Nanobody variants against a DUF6966 domain-containing protein from Pseudomonadota

Target: MGPKTQELVSVLDELASVLESDGNTYWSGWVLKVRARLLNSDYSGIELLLSAYGGMGSLNDVVLGQNNKDGVIEWKPEHTGLNERFTVLSSKAWELASAIKRSQ

Starting nanobody, numbered sequentially along the chain: EVQLVESGGGLVQAGGSLRLSCAASGFTKPIGFMDWYRQAPGKQRVVVAPIDSGGDTRYSNSVKGRFTISRDNAKNTVYLQMNSLKPEDTAVYYCAADTLDRPPGIITEYWGQGTQVTVSS

Structure prediction before any mutation:
Amino acid sequence: MGPKTQELVSVLDELASVLESDGNTYWSGWVLKVRARLLNSDYSGIELLLSAYGGMGSLNDVVLGQNNKDGVIEWKPEHTGLNERFTVLSSKAWELASAIKRSQ
Amino acid sequence: EVQLVESGGGLVQAGGSLRLSCAASGFTKPIGFMDWYRQAPGKQRVVVAPIDSGGDTRYSNSVKGRFTISRDNAKNTVYLQMNSLKPEDTAVYYCAADTLDRPPGIITEYWGQGTQVTVSS
């Protein structure tokens, strides 16, 4: 596994952890599926990841740190840091996946 | 033994409809995602629509508004309703399912044999 792929796996680990800590099991599960493919040297994981930024709605549109109680949205105390970290990780994952795709 | 069995493929005119089914059996762990993929001749297999155990789903842009994925957890069966079919939808459609092992969060993926969908103009 090349250095860019190793770095991407590490980024996906952190991204899944951030998503799971906020209860976003849909995107956490999706990210872990990409990670599993890459760990098995299945580079279709790159296309799977990139599909989340385009034709299936945007991973970039995810907003973390919200609770919905009886139709009322409340912000978790950690929401700013959570969204900042999510944005950094999501952008880095896209950059790494795009670079890996170009080199194939 | 784990099995995913697709059905409902076939030949249809452009503008027509098909409904695919995928029945999962032999799983000893809860199934997370059940997904539809497709592979057109000479192309890579690409995701069409995933659905998780809670019913949350997404669609690729090429099928959004035309295809609907649904899931019956009691039957471990996923469906793909395909409307307004176009010749570019011609592909082998594959059902996939995954399970999550903990720790360290290992996902195992399972695949069906595929069902051919052919859309003639």

All structures and effects on binding described here are computed predictions, not laboratory measurements.

The starting nanobody is the first template, the design a mutant is built on and compared with. Its Asp56 rests against target Tyr26, and its Arg102 forms a salt bridge with target Glu20. Do D56G and R102T together undermine what the template does well? Yes, predicted binding weakens. The mutant has no reliable placement on the target. Either lost side chain could be responsible, and neither swap is kept.

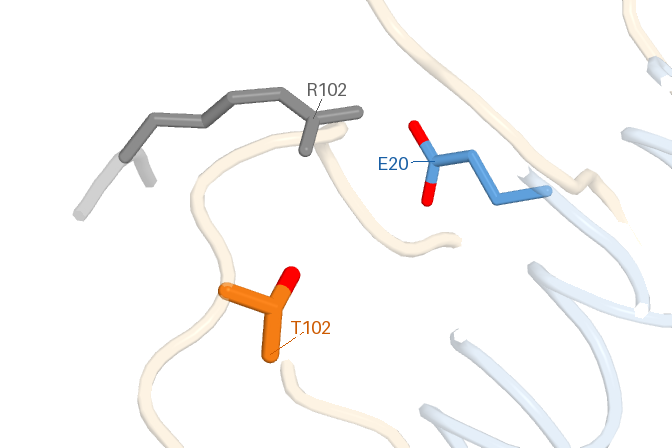
R102T near target Glu20, laid onto the earlier design's pose, with the old side chain gray, the new one orange and the target residue blue. In every panel, a dashed line is a polar contact in that particular model; the text goes by what most predictions agree on, which may be fewer bonds.

Suppose someone swaps in R58Q, replacing a CDR2 arginine that lies against target Tyr26 and Trp27. Would that be an upgrade? No, a predicted downgrade, with no dependable bound structure. Glutamine is shorter and uncharged, so it probably covers those aromatic rings less well than arginine does.

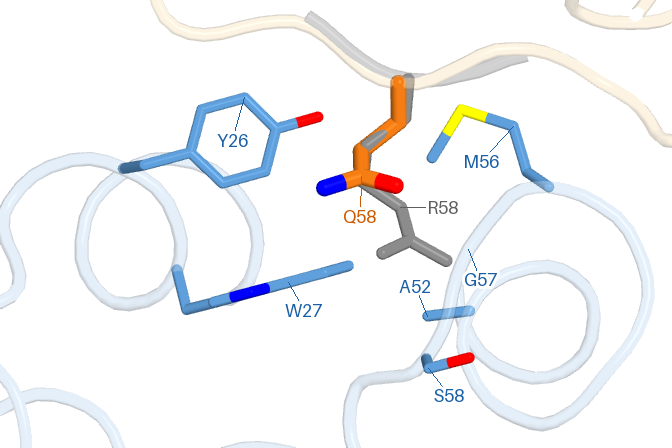
R58Q with target Tyr26, Trp27, Met56 and their neighbors.

Gly32 in the binder's CDR1 makes no lasting contact with the target. Does G32Y improve binding? Yes, in the prediction it does. Tyr32 packs against target Thr25 and hydrogen bonds to the backbone of Thr25 and Tyr26, so the ring likely fills space that glycine leaves empty. Elsewhere, binder Glu109 trades some packing for a salt bridge to target Lys33. This mutant becomes the template.

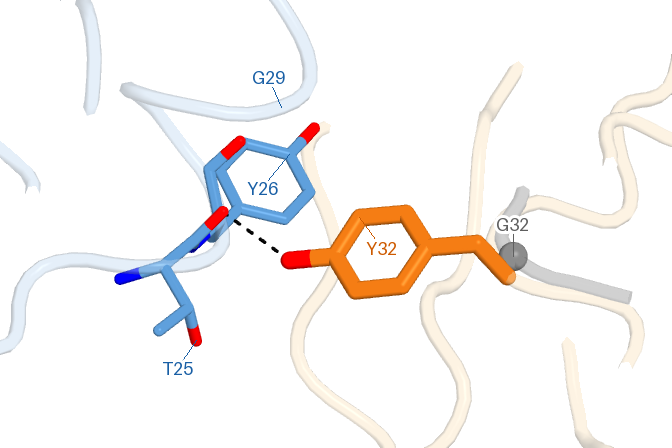
G32Y beside target Thr25, Tyr26 and Gly29.

Gly105 in the binder's CDR3 only grazes target Leu32. True or false: G105W makes the nanobody a weaker binder? True, it is predicted to become much weaker, and no clear binding arrangement emerges. The loop, with its present sequence, may be unable to accommodate so large a ring.

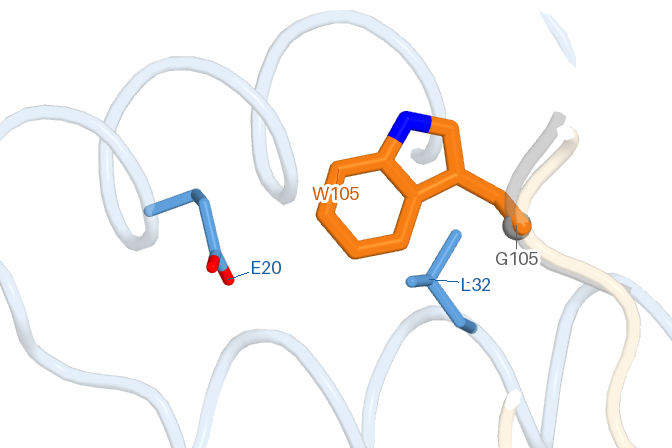
G105W with target Glu20 and Leu32.

Binder Arg102 pairs with target Glu20, and binder Glu109 with target Lys33 and Arg37. True or false: the mutant carrying R102T and E109D binds less tightly than the template? True, far less tightly by prediction, and its position on the target is uncertain. Threonine drops a charge and aspartate shortens the reach of another, so salt bridges may suffer at both sites.

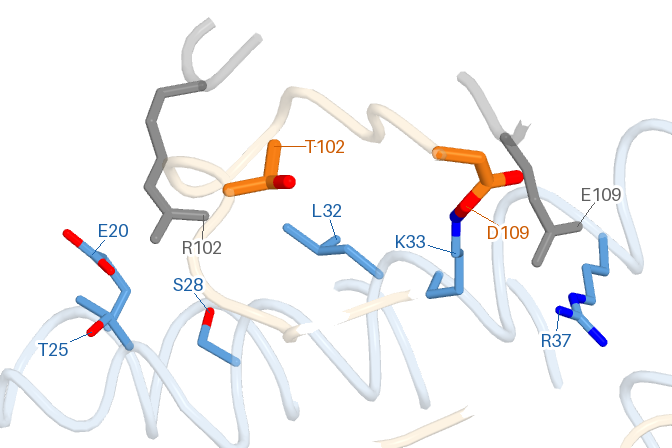
E109D and R102T among target residues including Glu20, Lys33 and Arg37.

In the binder's CDR3, Pro104 has no regular partner, Gly105 brushes target Leu32, and Ile107 sits on target Leu32 and Lys33. Do P104T, G105W and I107V undermine the template's hold? No, they are predicted to build on it, and all three pass into the new template. Trp105 spreads over target Asp13, Ala16, Leu32 and Arg35, while Val107 touches target Leu32, Lys33 and Ala36. Binder Arg102 also gains hydrogen bonds to target Ser28 and the Thr25 backbone. Since tryptophan alone fares badly, the accompanying swaps probably give it the room or loop shape it needs.

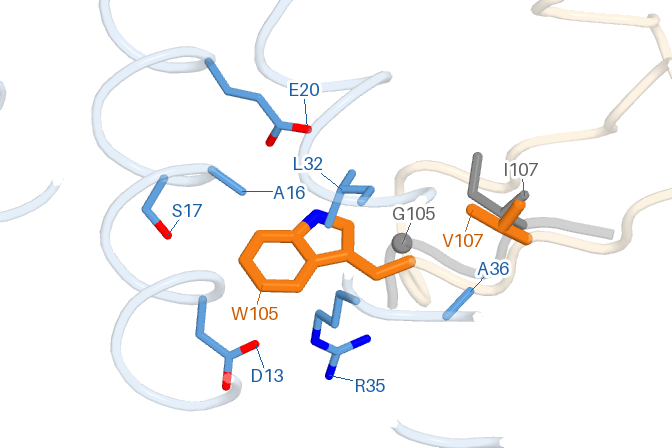
I107V and G105W with target residues including Asp13, Ala16, Leu32, Arg35 and Ala36.

Binder Phe33 nestles against target Tyr26, Gly29 and Trp30, whereas binder Tyr59 has no consistent contact. Suppose someone swaps in F33S and Y59N. Would that be an upgrade? No, a steep downgrade in modelled binding, with no trustworthy complex. Losing the phenylalanine ring is a plausible cause, although Y59N may contribute too.

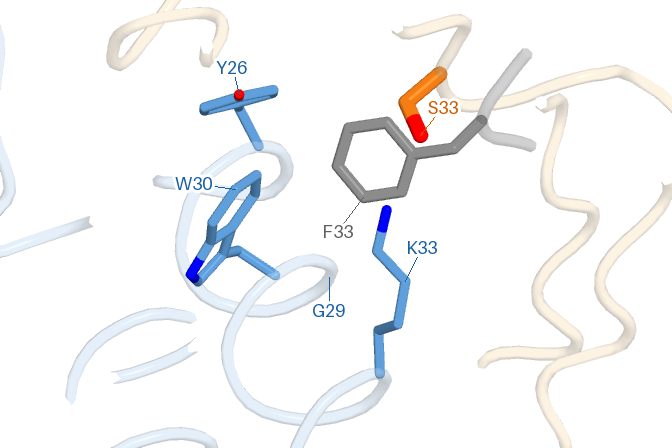
F33S facing target Tyr26, Gly29, Trp30 and Lys33.

Does F33L, a lone swap of that same ring on target Tyr26, Gly29 and Trp30, improve binding? No, it makes predicted binding far worse. Of those three partners Leu33 keeps only Gly29, and binder Arg102 loses its hydrogen bonds to target Thr25 and Ser28. Being hydrophobic is apparently not enough here: the site seems to need a broad, flat ring.

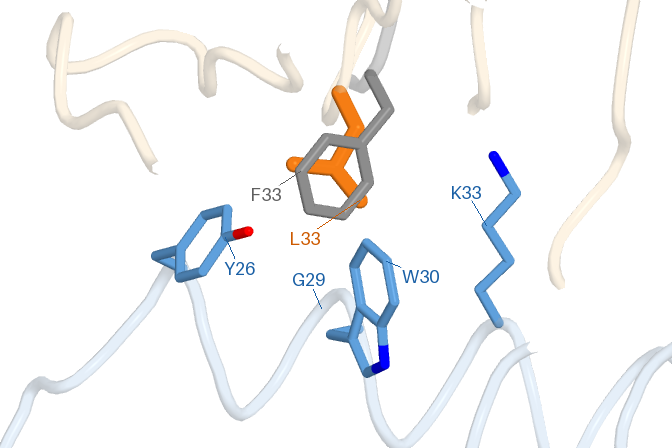
F33L with target Tyr26, Gly29, Trp30 and Lys33.

Binder Val107 contacts target Leu32, Lys33 and Ala36. True or false: restoring isoleucine with V107I makes a weaker binder? True, computed binding drops. Ile107 touches the same three residues, so the contacts offer no explanation, though its extra carbon may crowd the loop. This isolates valine as a useful part of the earlier triple swap.

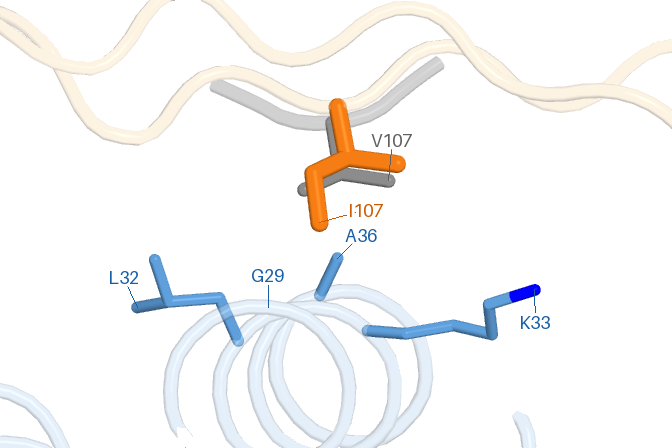
V107I beside target Gly29, Leu32, Lys33 and Ala36.

Tyr59 in the binder's CDR2 has no persistent contact with the target. True or false: the Y59F mutant binds less tightly than the template? True, and the predicted loss is large. Phe59 makes no stable contact either, while binder Asp56 slips off target Tyr26. Direct contacts do not explain the loss, but the hydroxyl may help hold the nanobody's own structure in shape.

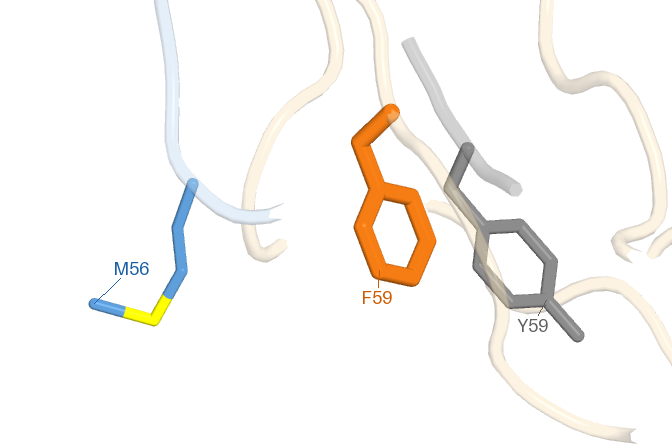
Y59F shown with target Met56.

Pro50 in the binder's CDR2 leans on target Trp30. Does P50E undermine what the template does well? Yes, it lowers predicted binding. Yet Glu50 keeps that contact and adds a hydrogen bond to target Tyr26 and a salt bridge to target Lys33. Stripping water from a charged group in this aromatic patch may cost more than the new bonds return.

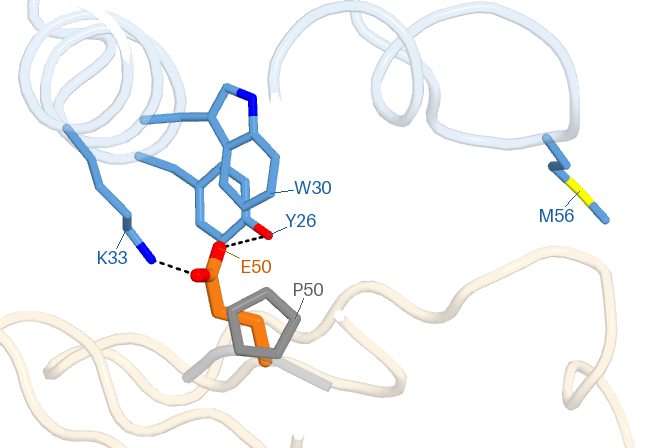
P50E among target Tyr26, Trp30, Lys33 and Met56.

Suppose someone instead swaps in P50S at this contact with target Trp30. Would that be an upgrade? No, a large predicted downgrade. Ser50 still touches the tryptophan, so the contacts leave the result unexplained. Proline's nonpolar ring and its restraint on the backbone may both matter, and serine supplies neither.

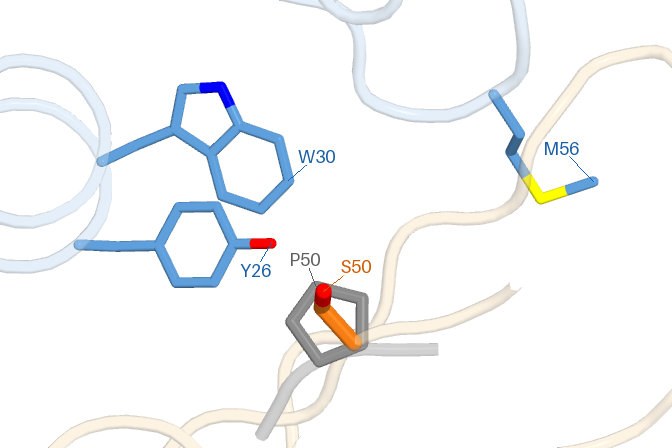
P50S with target Tyr26, Trp30 and Met56.

Binder Asp35 and Asp98 both form salt bridges with target Lys33, and binder Asp52 lies against target Tyr26. Do D35L, D52G and D98E improve binding? No, they make modelled binding much worse, and the mutant cannot be placed with confidence. Removing one acid and lengthening the other likely upsets the pairing with the lysine, though the effect of D52G cannot be separated out.

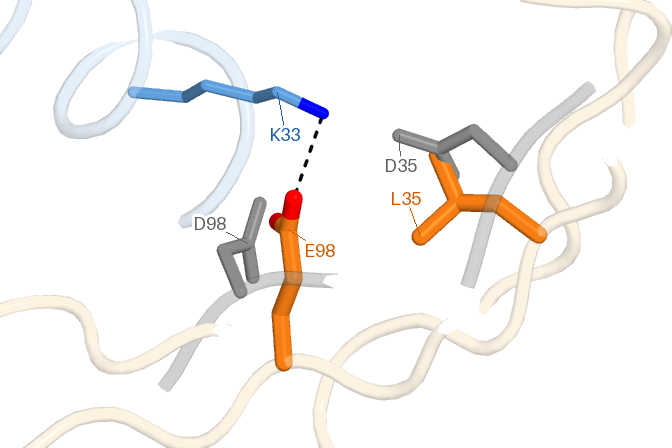
D98E and D35L around target Lys33.

Binder Arg58 covers target Tyr26 and Trp27, binder Arg102 bonds with target Glu20, Thr25 and Ser28, and binder Val107 meets target Leu32, Lys33 and Ala36. True or false: R58A, R102N and V107L make a weaker binder? True, a far weaker one in the prediction. Ala58 hardly reaches target Tyr26, Asn102 holds nothing steadily, and Leu107 exchanges target Ala36 for Gly29. Binder Trp105 also loses target Asp13 and Arg35, so several losses probably add up.

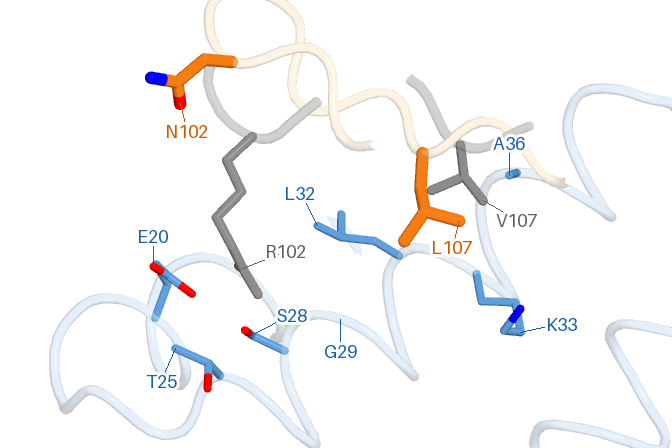
V107L and R102N with target residues including Glu20, Thr25, Ser28, Leu32 and Lys33.

Binder Pro50 still rests on target Trp30. True or false: the P50R mutant binds less tightly than the template? True, it is expected to bind much less tightly. Arg50 retains that contact, but CDR3 contacts rearrange, with binder Trp105 gaining target Ser17 and losing Arg35. With acidic, small polar and basic replacements all behind it, proline seems to suit this spot by being compact, rigid and nonpolar.

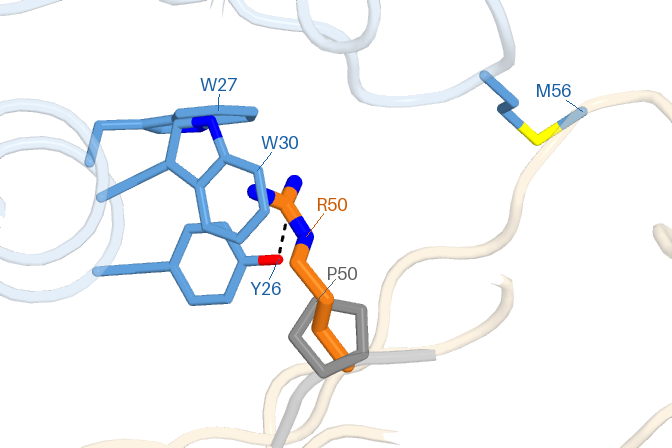
P50R beside target Tyr26, Trp27, Trp30 and Met56.

Binder Tyr32 hydrogen bonds to the backbone of target Thr25. Does Y32F undermine the template's hold? No, it builds on it, with stronger predicted binding. Phe32 gives up the hydrogen bond and packs against target Thr25 and Gly29. This suggests that the ring, more than the hydroxyl, gives tyrosine its advantage over glycine. The mutant takes over as the template.

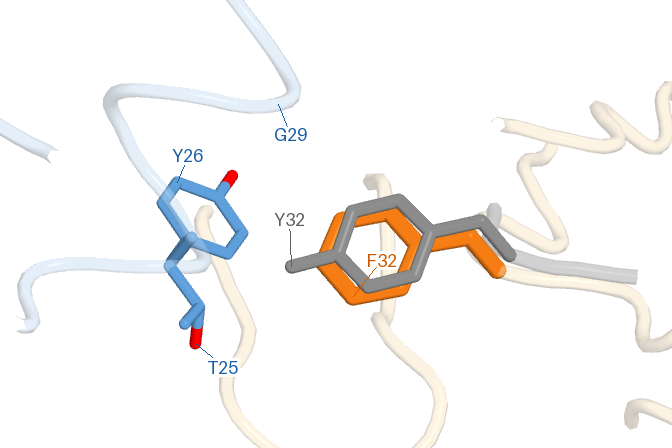
Y32F with target Thr25, Tyr26 and Gly29.

In this template, binder Arg58 lies against target Trp27. Suppose someone swaps in R58A alone. Would that be an upgrade? No, a severe downgrade in computed binding. Ala58 touches target Met56 but does not reach Trp27. As with glutamine, the likely problem is the loss of arginine's long reach and flat, charged tip beside the target's aromatic rings.

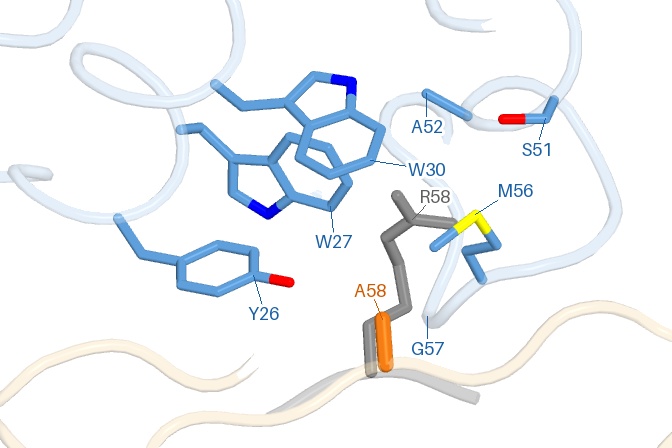
R58A among target residues including Tyr26, Trp27, Trp30 and Met56.

Binder Pro103 has no settled contact, while binder Trp105 covers target Asp13, Ala16, Leu32 and Arg35 and hydrogen bonds to target Glu20. Do P103S and W105F improve binding? Yes, predicted binding strengthens, and both swaps are kept. Phe105 packs against target Ala16, Ser17 and Leu32, and its backbone hydrogen bonds to target Arg35. Ser103 finds no steady partner. The smaller ring may fit better, or serine may relax the loop, but neither swap is tested alone.

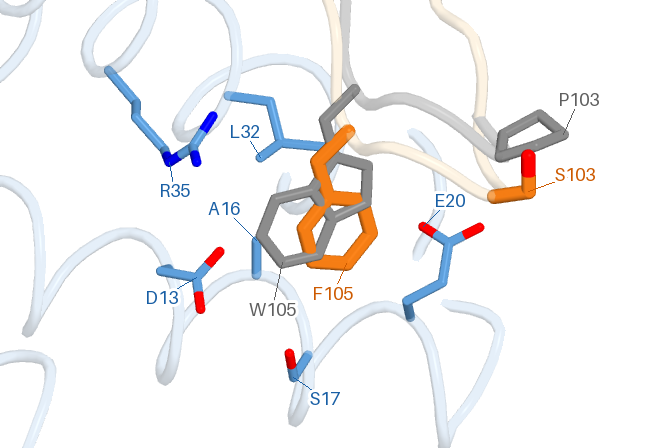
W105F and P103S with target residues including Ala16, Ser17, Leu32 and Arg35.

This last mutant is the best design overall and is predicted to bind far better than the starting nanobody. It differs from the start by G32F, P103S, P104T, G105F and I107V.

Its sequence is: EVQLVESGGGLVQAGGSLRLSCAASGFTKPIFFMDWYRQAPGKQRVVVAPIDSGGDTRYSNSVKGRFTISRDNAKNTVYLQMNSLKPEDTAVYYCAADTLDRSTFIVTEYWGQGTQVTVSS

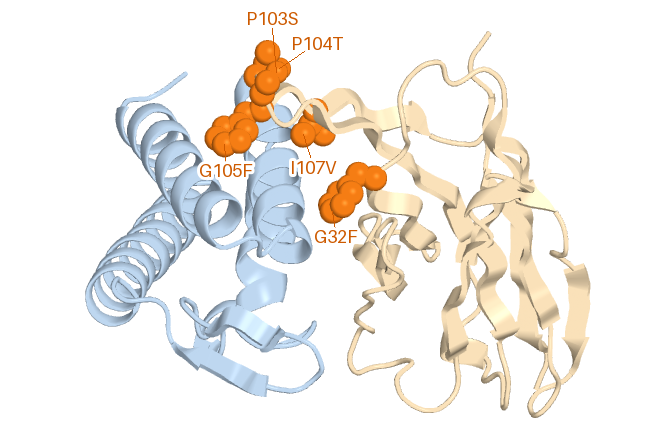
The whole final complex, with the target pale blue, the binder pale orange and the side chains that differ from the start as orange spheres.

What, then, does this target want from a binder? The predictions favor aromatic rings laid against its helices: binder Phe32 on target Thr25 and Gly29, binder Phe33 on target Tyr26, Gly29 and Trp30, and binder Phe105 on target Ala16, Ser17 and Leu32. The ring at 105 seems to depend on its loop, and does best alongside Thr104 and Val107. Compact nonpolar side chains are preferred at two other binder positions, with proline at 50 against target Trp30 and valine at 107 against target Leu32, Lys33 and Ala36.

Around this packing, the predictions favor keeping the binder's charges: Asp35 and Asp98 for target Lys33, Glu109 for target Arg37, and Arg102 for target Glu20, although the evidence for these comes only from combined swaps. Single swaps support keeping binder Arg58 beside the target's aromatic rings, and binder Tyr59 despite its lack of direct contact. The predictions argue against polar or charged residues at 50, a nonaromatic residue at 33, shorter side chains at 58, extra bulk at 107, and tryptophan at 105 in an otherwise unchanged loop.